# Fitting a helical minibinder to a RidA family protein

A protein surface built from strands poses a mixed chemical problem. Its nonpolar side chains favor burial, while its exposed backbone groups and nearby acids need polar partners to replace any water they lose. The site considered here, on a bacterial RidA family protein, had all of these features, and a 66-residue minibinder met it with two helices and their connecting loop. Every structure and effect below came from comparing computed predictions, and none was measured.

Target sequence: MPPSLGDSSASAYSHGVRVGDMLFLAGHTGTAENEPTNFDTQARRAFAQLEAVLKTAGGSLNDIVTMTVFITDVRLGPEFLKIRKEILGRDFPASALIGVSRLMPVDGLLEIQAIAVLPCRDTATR

Starting binder: SREEFDAVLKRSREILAIVGGMQPPSQREILIKKVIQAAIRPYAHAHGLKPEEVKVDVDAIARALQ

Co-folded model of the target and the binder:
Amino acid sequence: MPPSLGDSSASAYSHGVRVGDMLFLAGHTGTAENEPTNFDTQARRAFAQLEAVLKTAGGSLNDIVTMTVFITDVRLGPEFLKIRKEILGRDFPASALIGVSRLMPVDGLLEIQAIAVLPCRDTATR
Amino acid sequence: SREEFDAVLKRSREILAIVGGMQPPSQREILIKKVIQAAIRPYAHAHGLKPEEVKVDVDAIARALQ
Repeated sequence: MPPSLGDSSASAYSHGVRVGDMLFLAGHTGTAENEPTNFDTQARRAFAQLEAVLKTAGGSLNDIVTMTVFITDVRLGPEFLKIRKEILGRDFPASALIGVSRLMPVDGLLEIQAIAVLPCRDTATR
Repeated sequence: SREEFDAVLKRSREILAIVGGMQPPSQREILIKKVIQAAIRPYAHAHGLKPEEVKVDVDAIARALQ
């Protein structure tokens, strides 16, 4: 488990599941304990968390083919799109941005779930 | 070449069978193009090529996947 990620065993999930060259990424909220709620910080950390999982599998954010974004206030959608453009640069995934009432944890403003197709390299390690 | 085209098309179909329903129809063209790009990379790697050296008709593959 990448050290930049929390311990998922307490919540009974994996940060990502690899099947062949495909990586099924868990939802990432970018929240942290004892931090003021801030959309920009959470969005950027959520991408950093996704990138950390991808990196352990030999991939990068550019390997994401589809992304679903859950957001508690759709009025923040334009801000999310700006941040995503800055982080990904180009070759964006297919995407949906969906409004939800609330996330887990309760301070979460967004959650990003994705599927990636990894480079065909033998990088699987235990 | 025809072998390149067939290999990339085959892998693209396999990936789309898994992910094709994850996005609404308005995103299907974007998803198909992204999947084709993803399918090129393992072929290029297996043949010692950079992805840009795999010369396939992406639009023809995309039409076959519609």

At the start, binder helix 1 laid I15, I18, V19 and M22 against nonpolar target side chains, and R11 paired with target D21. In the binder's loop, Q23 hydrogen-bonded to the target strands. From helix 2, binder Q27, K34 and H45 bonded to the target backbone, while R41 paired with target D63.

Each candidate was compared with its parent, the best design up to that point. All swaps were in the binder.

## 1. A7K/I18V/H45K

A7K/I18V/H45K left computed binding about the same. In helix 1, position 7 stayed clear of the target, and V18 reached target M22 and F24 as isoleucine had. In helix 2, K45 kept the hydrogen bond to the backbone of target C120 but lost histidine's packing against target C120 and R121. The swaps were not kept.

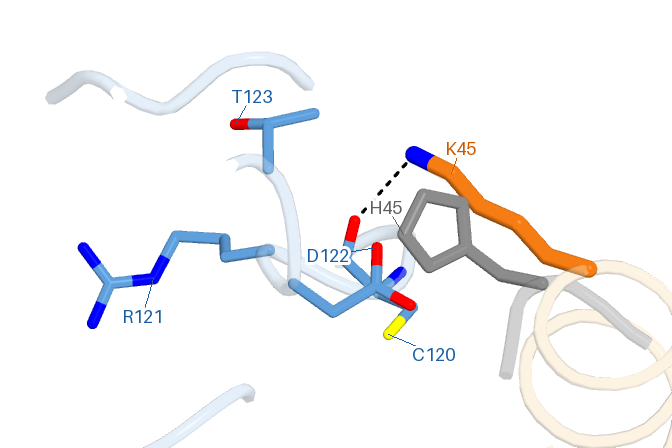
H45K is shown beside target C120, R121, D122 and T123, with the old side chain gray, the new one orange and target residues blue. Only one of the repeated predictions is pictured each time, with dashes for its possible hydrogen bonds; the text counts only contacts that most of the models share.

## 2. Q37H

Q37H came out level with the parent in the prediction and was set aside. This helix 2 glutamine had only grazed target D91, and histidine found no lasting partner, so there was probably little to lose.

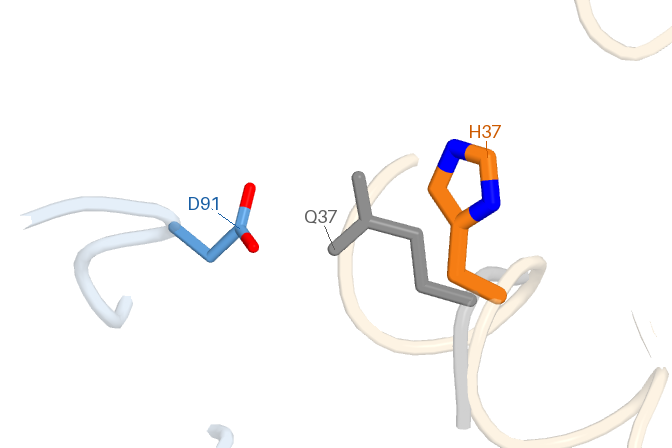
Q37H is shown with target D91.

## 3. Q27E/K34R/Q37F

With Q27E/K34R/Q37F, all in helix 2, computed binding went down sharply. In the parent, Q27 hydrogen-bonded to the backbone of target S95, and K34 to that of target N62 and D91. The candidate could not be placed reliably on the target. Disturbing those bonds is a plausible cause, although no single swap can be blamed.

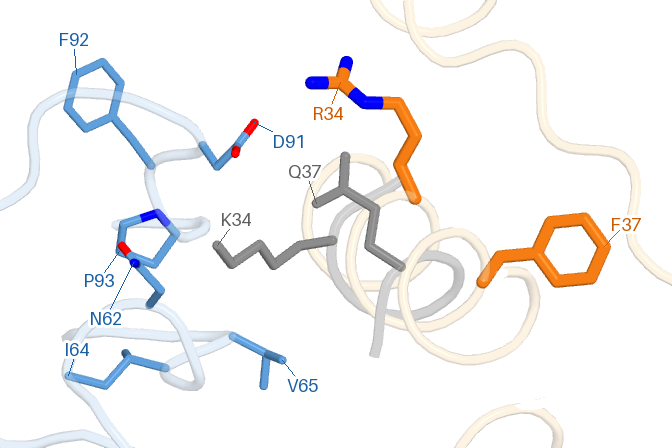
K34R and Q37F are laid onto the parent's pose near target N62, V65, D91 and F92.

## 4. I30M

I30M made a poorer predicted binder. Both isoleucine and methionine at this helix 2 position rested against target A94, so the contacts do not explain the drop.

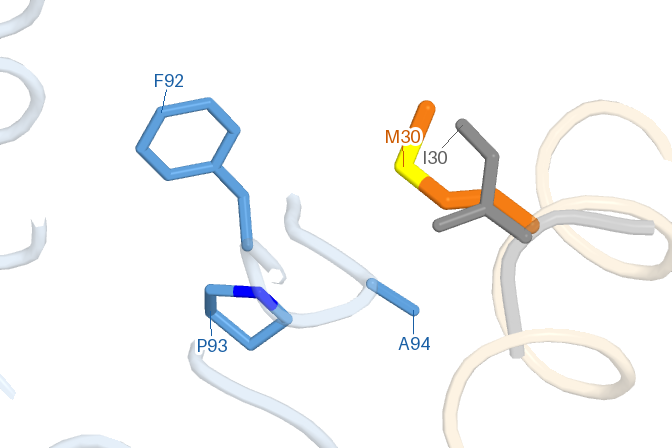
I30M is shown with target F92, P93 and A94.

## 5. Q27Y

Q27Y came out far behind in the prediction. Glutamine had linked helix 2 to the backbone of target S95, whereas tyrosine left the binder's placement uncertain. A bulky ring may be unable to reproduce a hydrogen bond made by a slender, flexible amide.

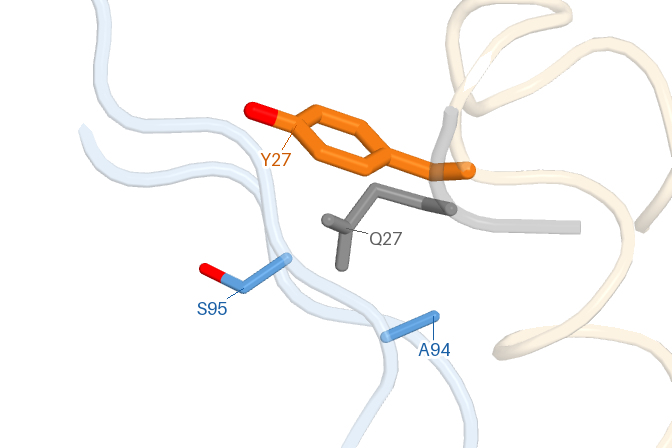
Q27Y is shown with target A94 and S95.

## 6. P42V

P42V sent computed binding up by a large margin, and this candidate became the parent. Proline in helix 2 had only brushed target C120, but valine settled against target D21, L118 and P119. Binder L31 and V35 also gained contact with target V65, and H45 shifted its packing from target C120 to P119.

Valine probably filled this spot better. It also restored the backbone NH that proline lacks, which may have helped the helix seat along the target.

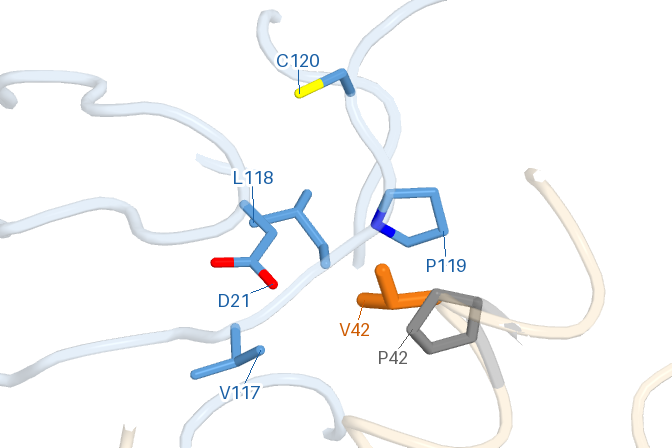
P42V is shown with target D21, V117, L118, P119 and C120.

## 7. K50L

K50L gave a much poorer predicted binder. This loop lysine had no persistent contact with the target, yet the leucine version had no dependable placement. The contacts offer no explanation.

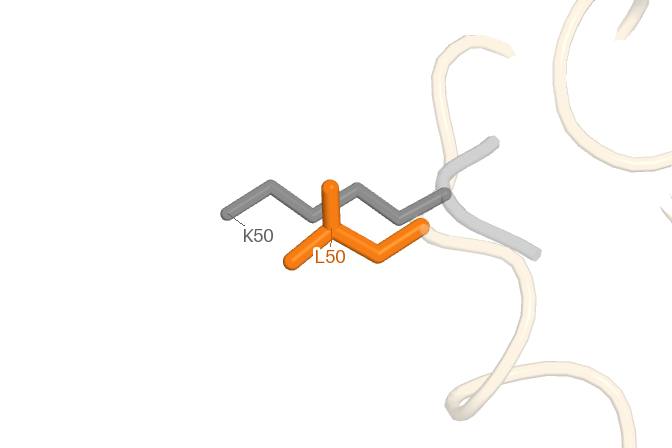
K50L is laid onto the parent's pose, with no target residue close enough to draw.

## 8. I15F

Computed binding fell steeply with I15F. Isoleucine in helix 1 had leaned on target V117. Phenylalanine instead met target M22, V65 and I115, while binder V42 lost touch with target L118. The ring may have disturbed the fit of the neighboring helix, a reminder that reaching more nonpolar surface need not improve an interface.

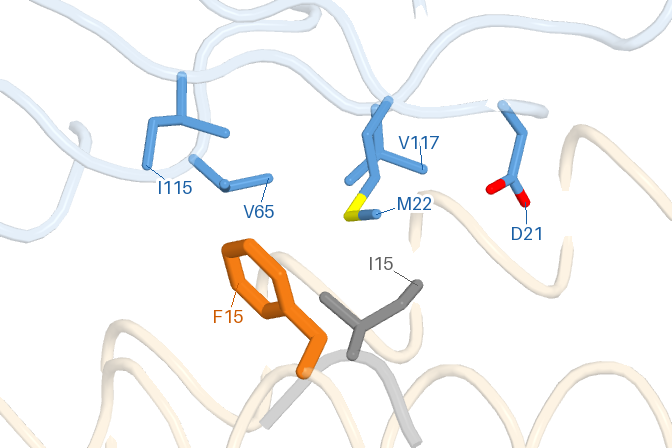
I15F is shown with target D21, M22, V65, I115 and V117.

## 9. Q23M

Q23M came out ahead in the prediction and joined P42V in the parent. The loop glutamine had hydrogen-bonded to target T66 and T68 and to the backbone of target M67 and A96. Methionine gave up those bonds and lay against target T66, A94 and S95. Binder V19 gained target T66 and binder P24 gained target A96, although I30 drew back from target A94.

Burying a polar group costs it its bonds to water. Glutamine's hydrogen bonds may have barely repaid that cost, leaving a flexible nonpolar chain the better choice.

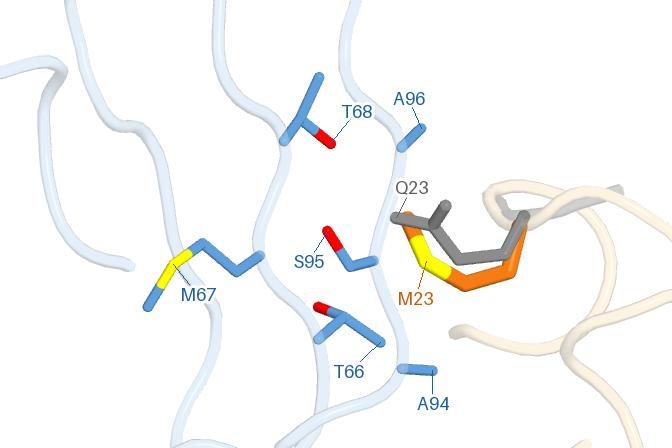
Q23M is shown with target T66, M67, T68, A94, S95 and A96.

## 10. I15L/I18V/M23R

I15L/I18V/M23R was a far poorer predicted binder. In helix 1, L15 kept target V117 and added target M22, which V18 also still touched. In the loop, R23 traded methionine's packing for a hydrogen bond to target T66. Binder V19, M22 and P24 lost packing contacts, though I30 and K34 gained some. Placing a charge in this snug spot is a likely cause, but arginine was not tested alone.

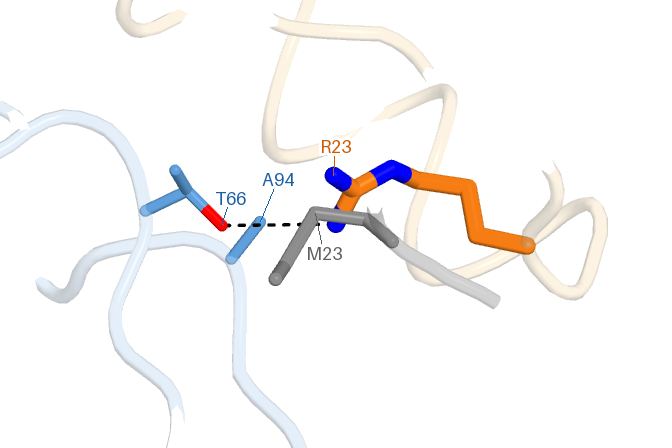
M23R is shown near target T66 and A94, with the parent laid onto the new pose.

## 11. Q37K

Q37K made no appreciable difference to computed binding and was not kept. Lysine formed a salt bridge from helix 2 to target D91, where glutamine had lacked a stable contact, and binder I30 regained target A94. A charge pair at the rim may add little because water competes for both partners.

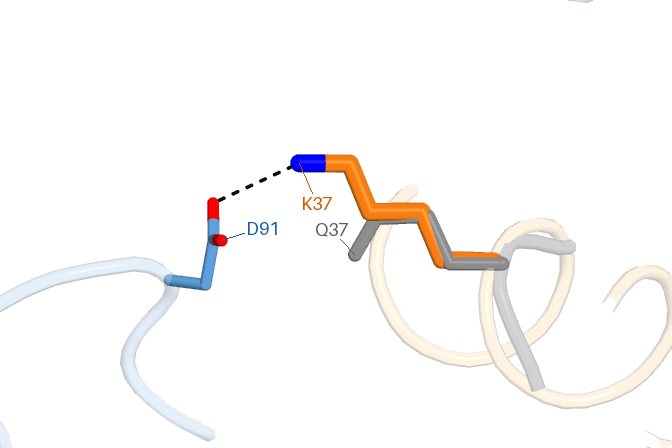
Q37K is shown with target D91.

## 12. R11H/I15F/M23V

The prediction put R11H/I15F/M23V far behind. In helix 1, H11 lost the salt bridge to target D21, and F15 spread over target D21, M22 and V117. In the loop, V23 kept methionine's partners. Binder V42 lost target L118 and P119, despite packing gains by binder I18, M22 and I30. That loss echoed I15F alone and casts suspicion on the ring, though the other swaps may have contributed.

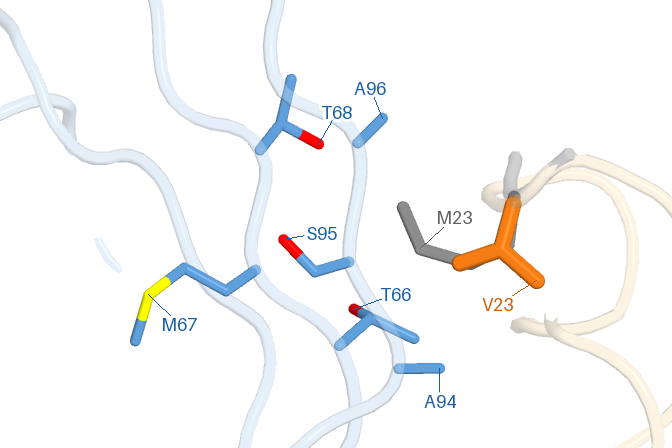
M23V is shown with target T66, M67, T68, A94, S95 and A96.

## 13. P24L

P24L drove computed binding far down. The loop proline had rested on target A96, and leucine made no lasting contact. Because proline restricts the backbone, it may also have held the loop in a shape that presented binder M23 to the target.

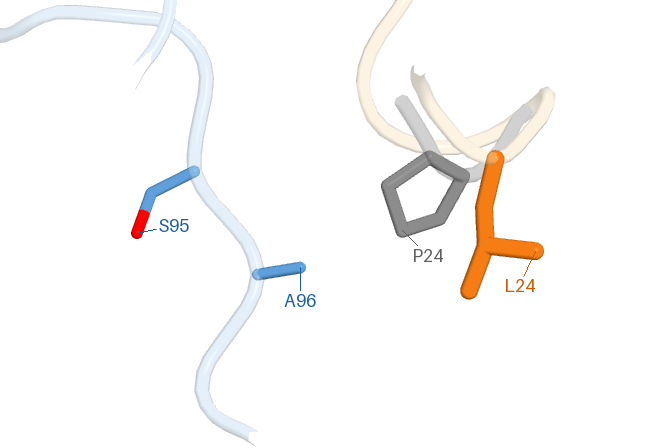
P24L is shown with target S95 and A96.

## 14. V42N/H47N/K55E

V42N/H47N/K55E came out behind in the prediction. N42 exchanged valine's packing against target D21, L118 and P119 for a hydrogen bond to the target L118 backbone, and binder H45 slid from target P119 to C120. Position 47 in helix 2 and position 55 in a loop stayed off the interface. Lost packing at 42 is the simplest reading, though that swap was not isolated.

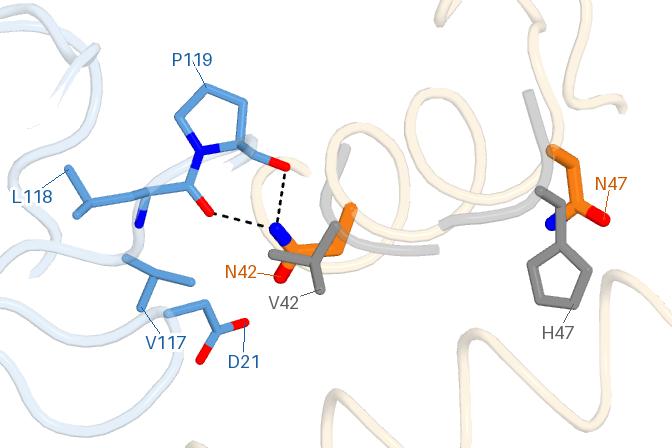
V42N and H47N are shown with target D21, V117, L118 and P119.

## 15. A38I/R41V/H45S

A38I/R41V/H45S, all in helix 2, produced a much poorer predicted binder. I38 added contact with target V65 and S45 bonded to the backbone of target C120, but V41 lost the salt bridge to target D63. Binder L31 and K34 also came away from target V65, and V42 from target D21. The missing charge pair may have mattered, although its effect cannot be separated from the repacking.

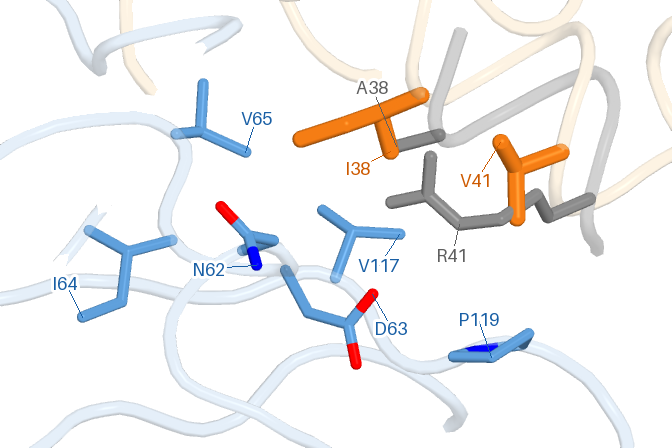
A38I and R41V are shown with target D63, V65, V117 and P119.

## 16. I30V

Computed binding held steady with I30V, and the parent stayed. Both side chains only skimmed target F92, P93 and A94 from helix 2, which may be why trimming a carbon mattered little. Binder L31 lost target V65 without evident cost.

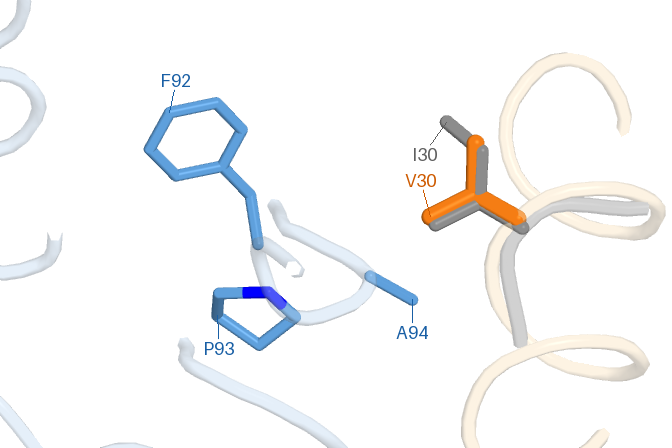
I30V is shown with target F92, P93 and A94.

## 17. A38M

A38M finished about even in the prediction and was not adopted. Methionine kept alanine's contact with target V117 and extended to target D63 and V65. Binder I18 gained target F24, while K34 lost target F92. This helix 2 position apparently had room for a longer chain but did not reward it.

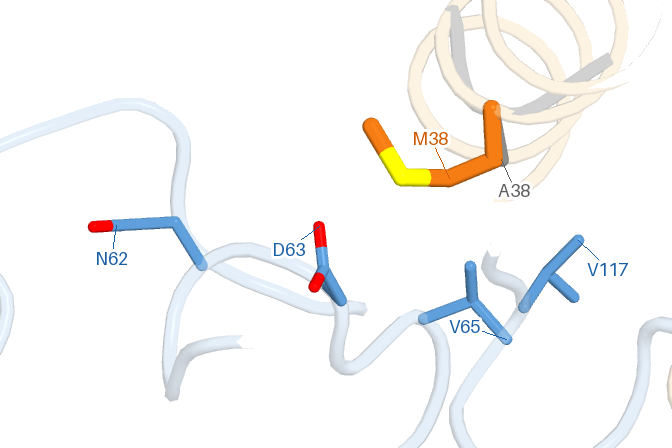
A38M is shown with target N62, D63, V65 and V117.

## 18. F5R/E29P/A39T

F5R/E29P/A39T was a better predicted binder, and its swaps were kept. Position 5 in helix 1 and positions 29 and 39 in helix 2 had no sustained target contact before or after. The contacts therefore leave the gain unexplained, and no one swap can take the credit.

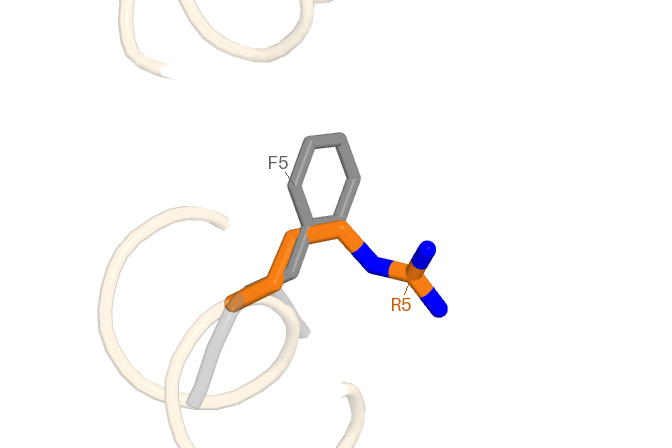
F5R is shown with no target residue close enough to draw.

## The resulting design

Candidate 18 was the best overall. It carried F5R/Q23M/E29P/A39T/P42V and came out far ahead of the start in the prediction, with a confidently modelled interface.

Final binder: SREERDAVLKRSREILAIVGGMMPPSQRPILIKKVIQATIRVYAHAHGLKPEEVKVDVDAIARALQ

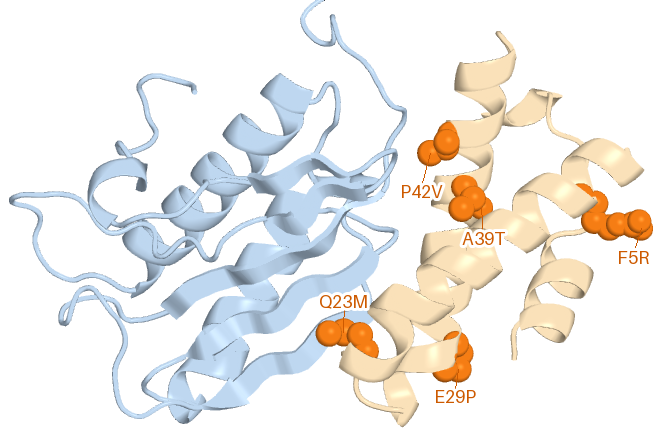
The final complex is shown with the target pale blue, the binder pale orange and side chains that differ from the start as orange spheres.

## What this target wants from a binder

The predictions favored well-fitted nonpolar side chains: valine at binder position 42 against target D21, L118 and P119, methionine at 23 against target T66, A94 and S95, proline at 24 on target A96, and isoleucine at 15 on target V117. Binder I18, V19, M22, L31, V35 and A38 completed that surface.

Among polar residues, they favored glutamine at binder position 27, bonded to the backbone of target S95. Binder K34 against the target backbone, R11 with target D21 and R41 with target D63 also appeared worth keeping, though each was changed only alongside other swaps.

The predictions disfavored the aromatic swaps at binder positions 15 and 27, leucine at 24 or 50 and methionine at 30, and less certainly arginine at 23 and asparagine at 42. Extra contacts from 37 and 38 brought no computed gain, so the fit of a side chain seemed to matter more than its reach.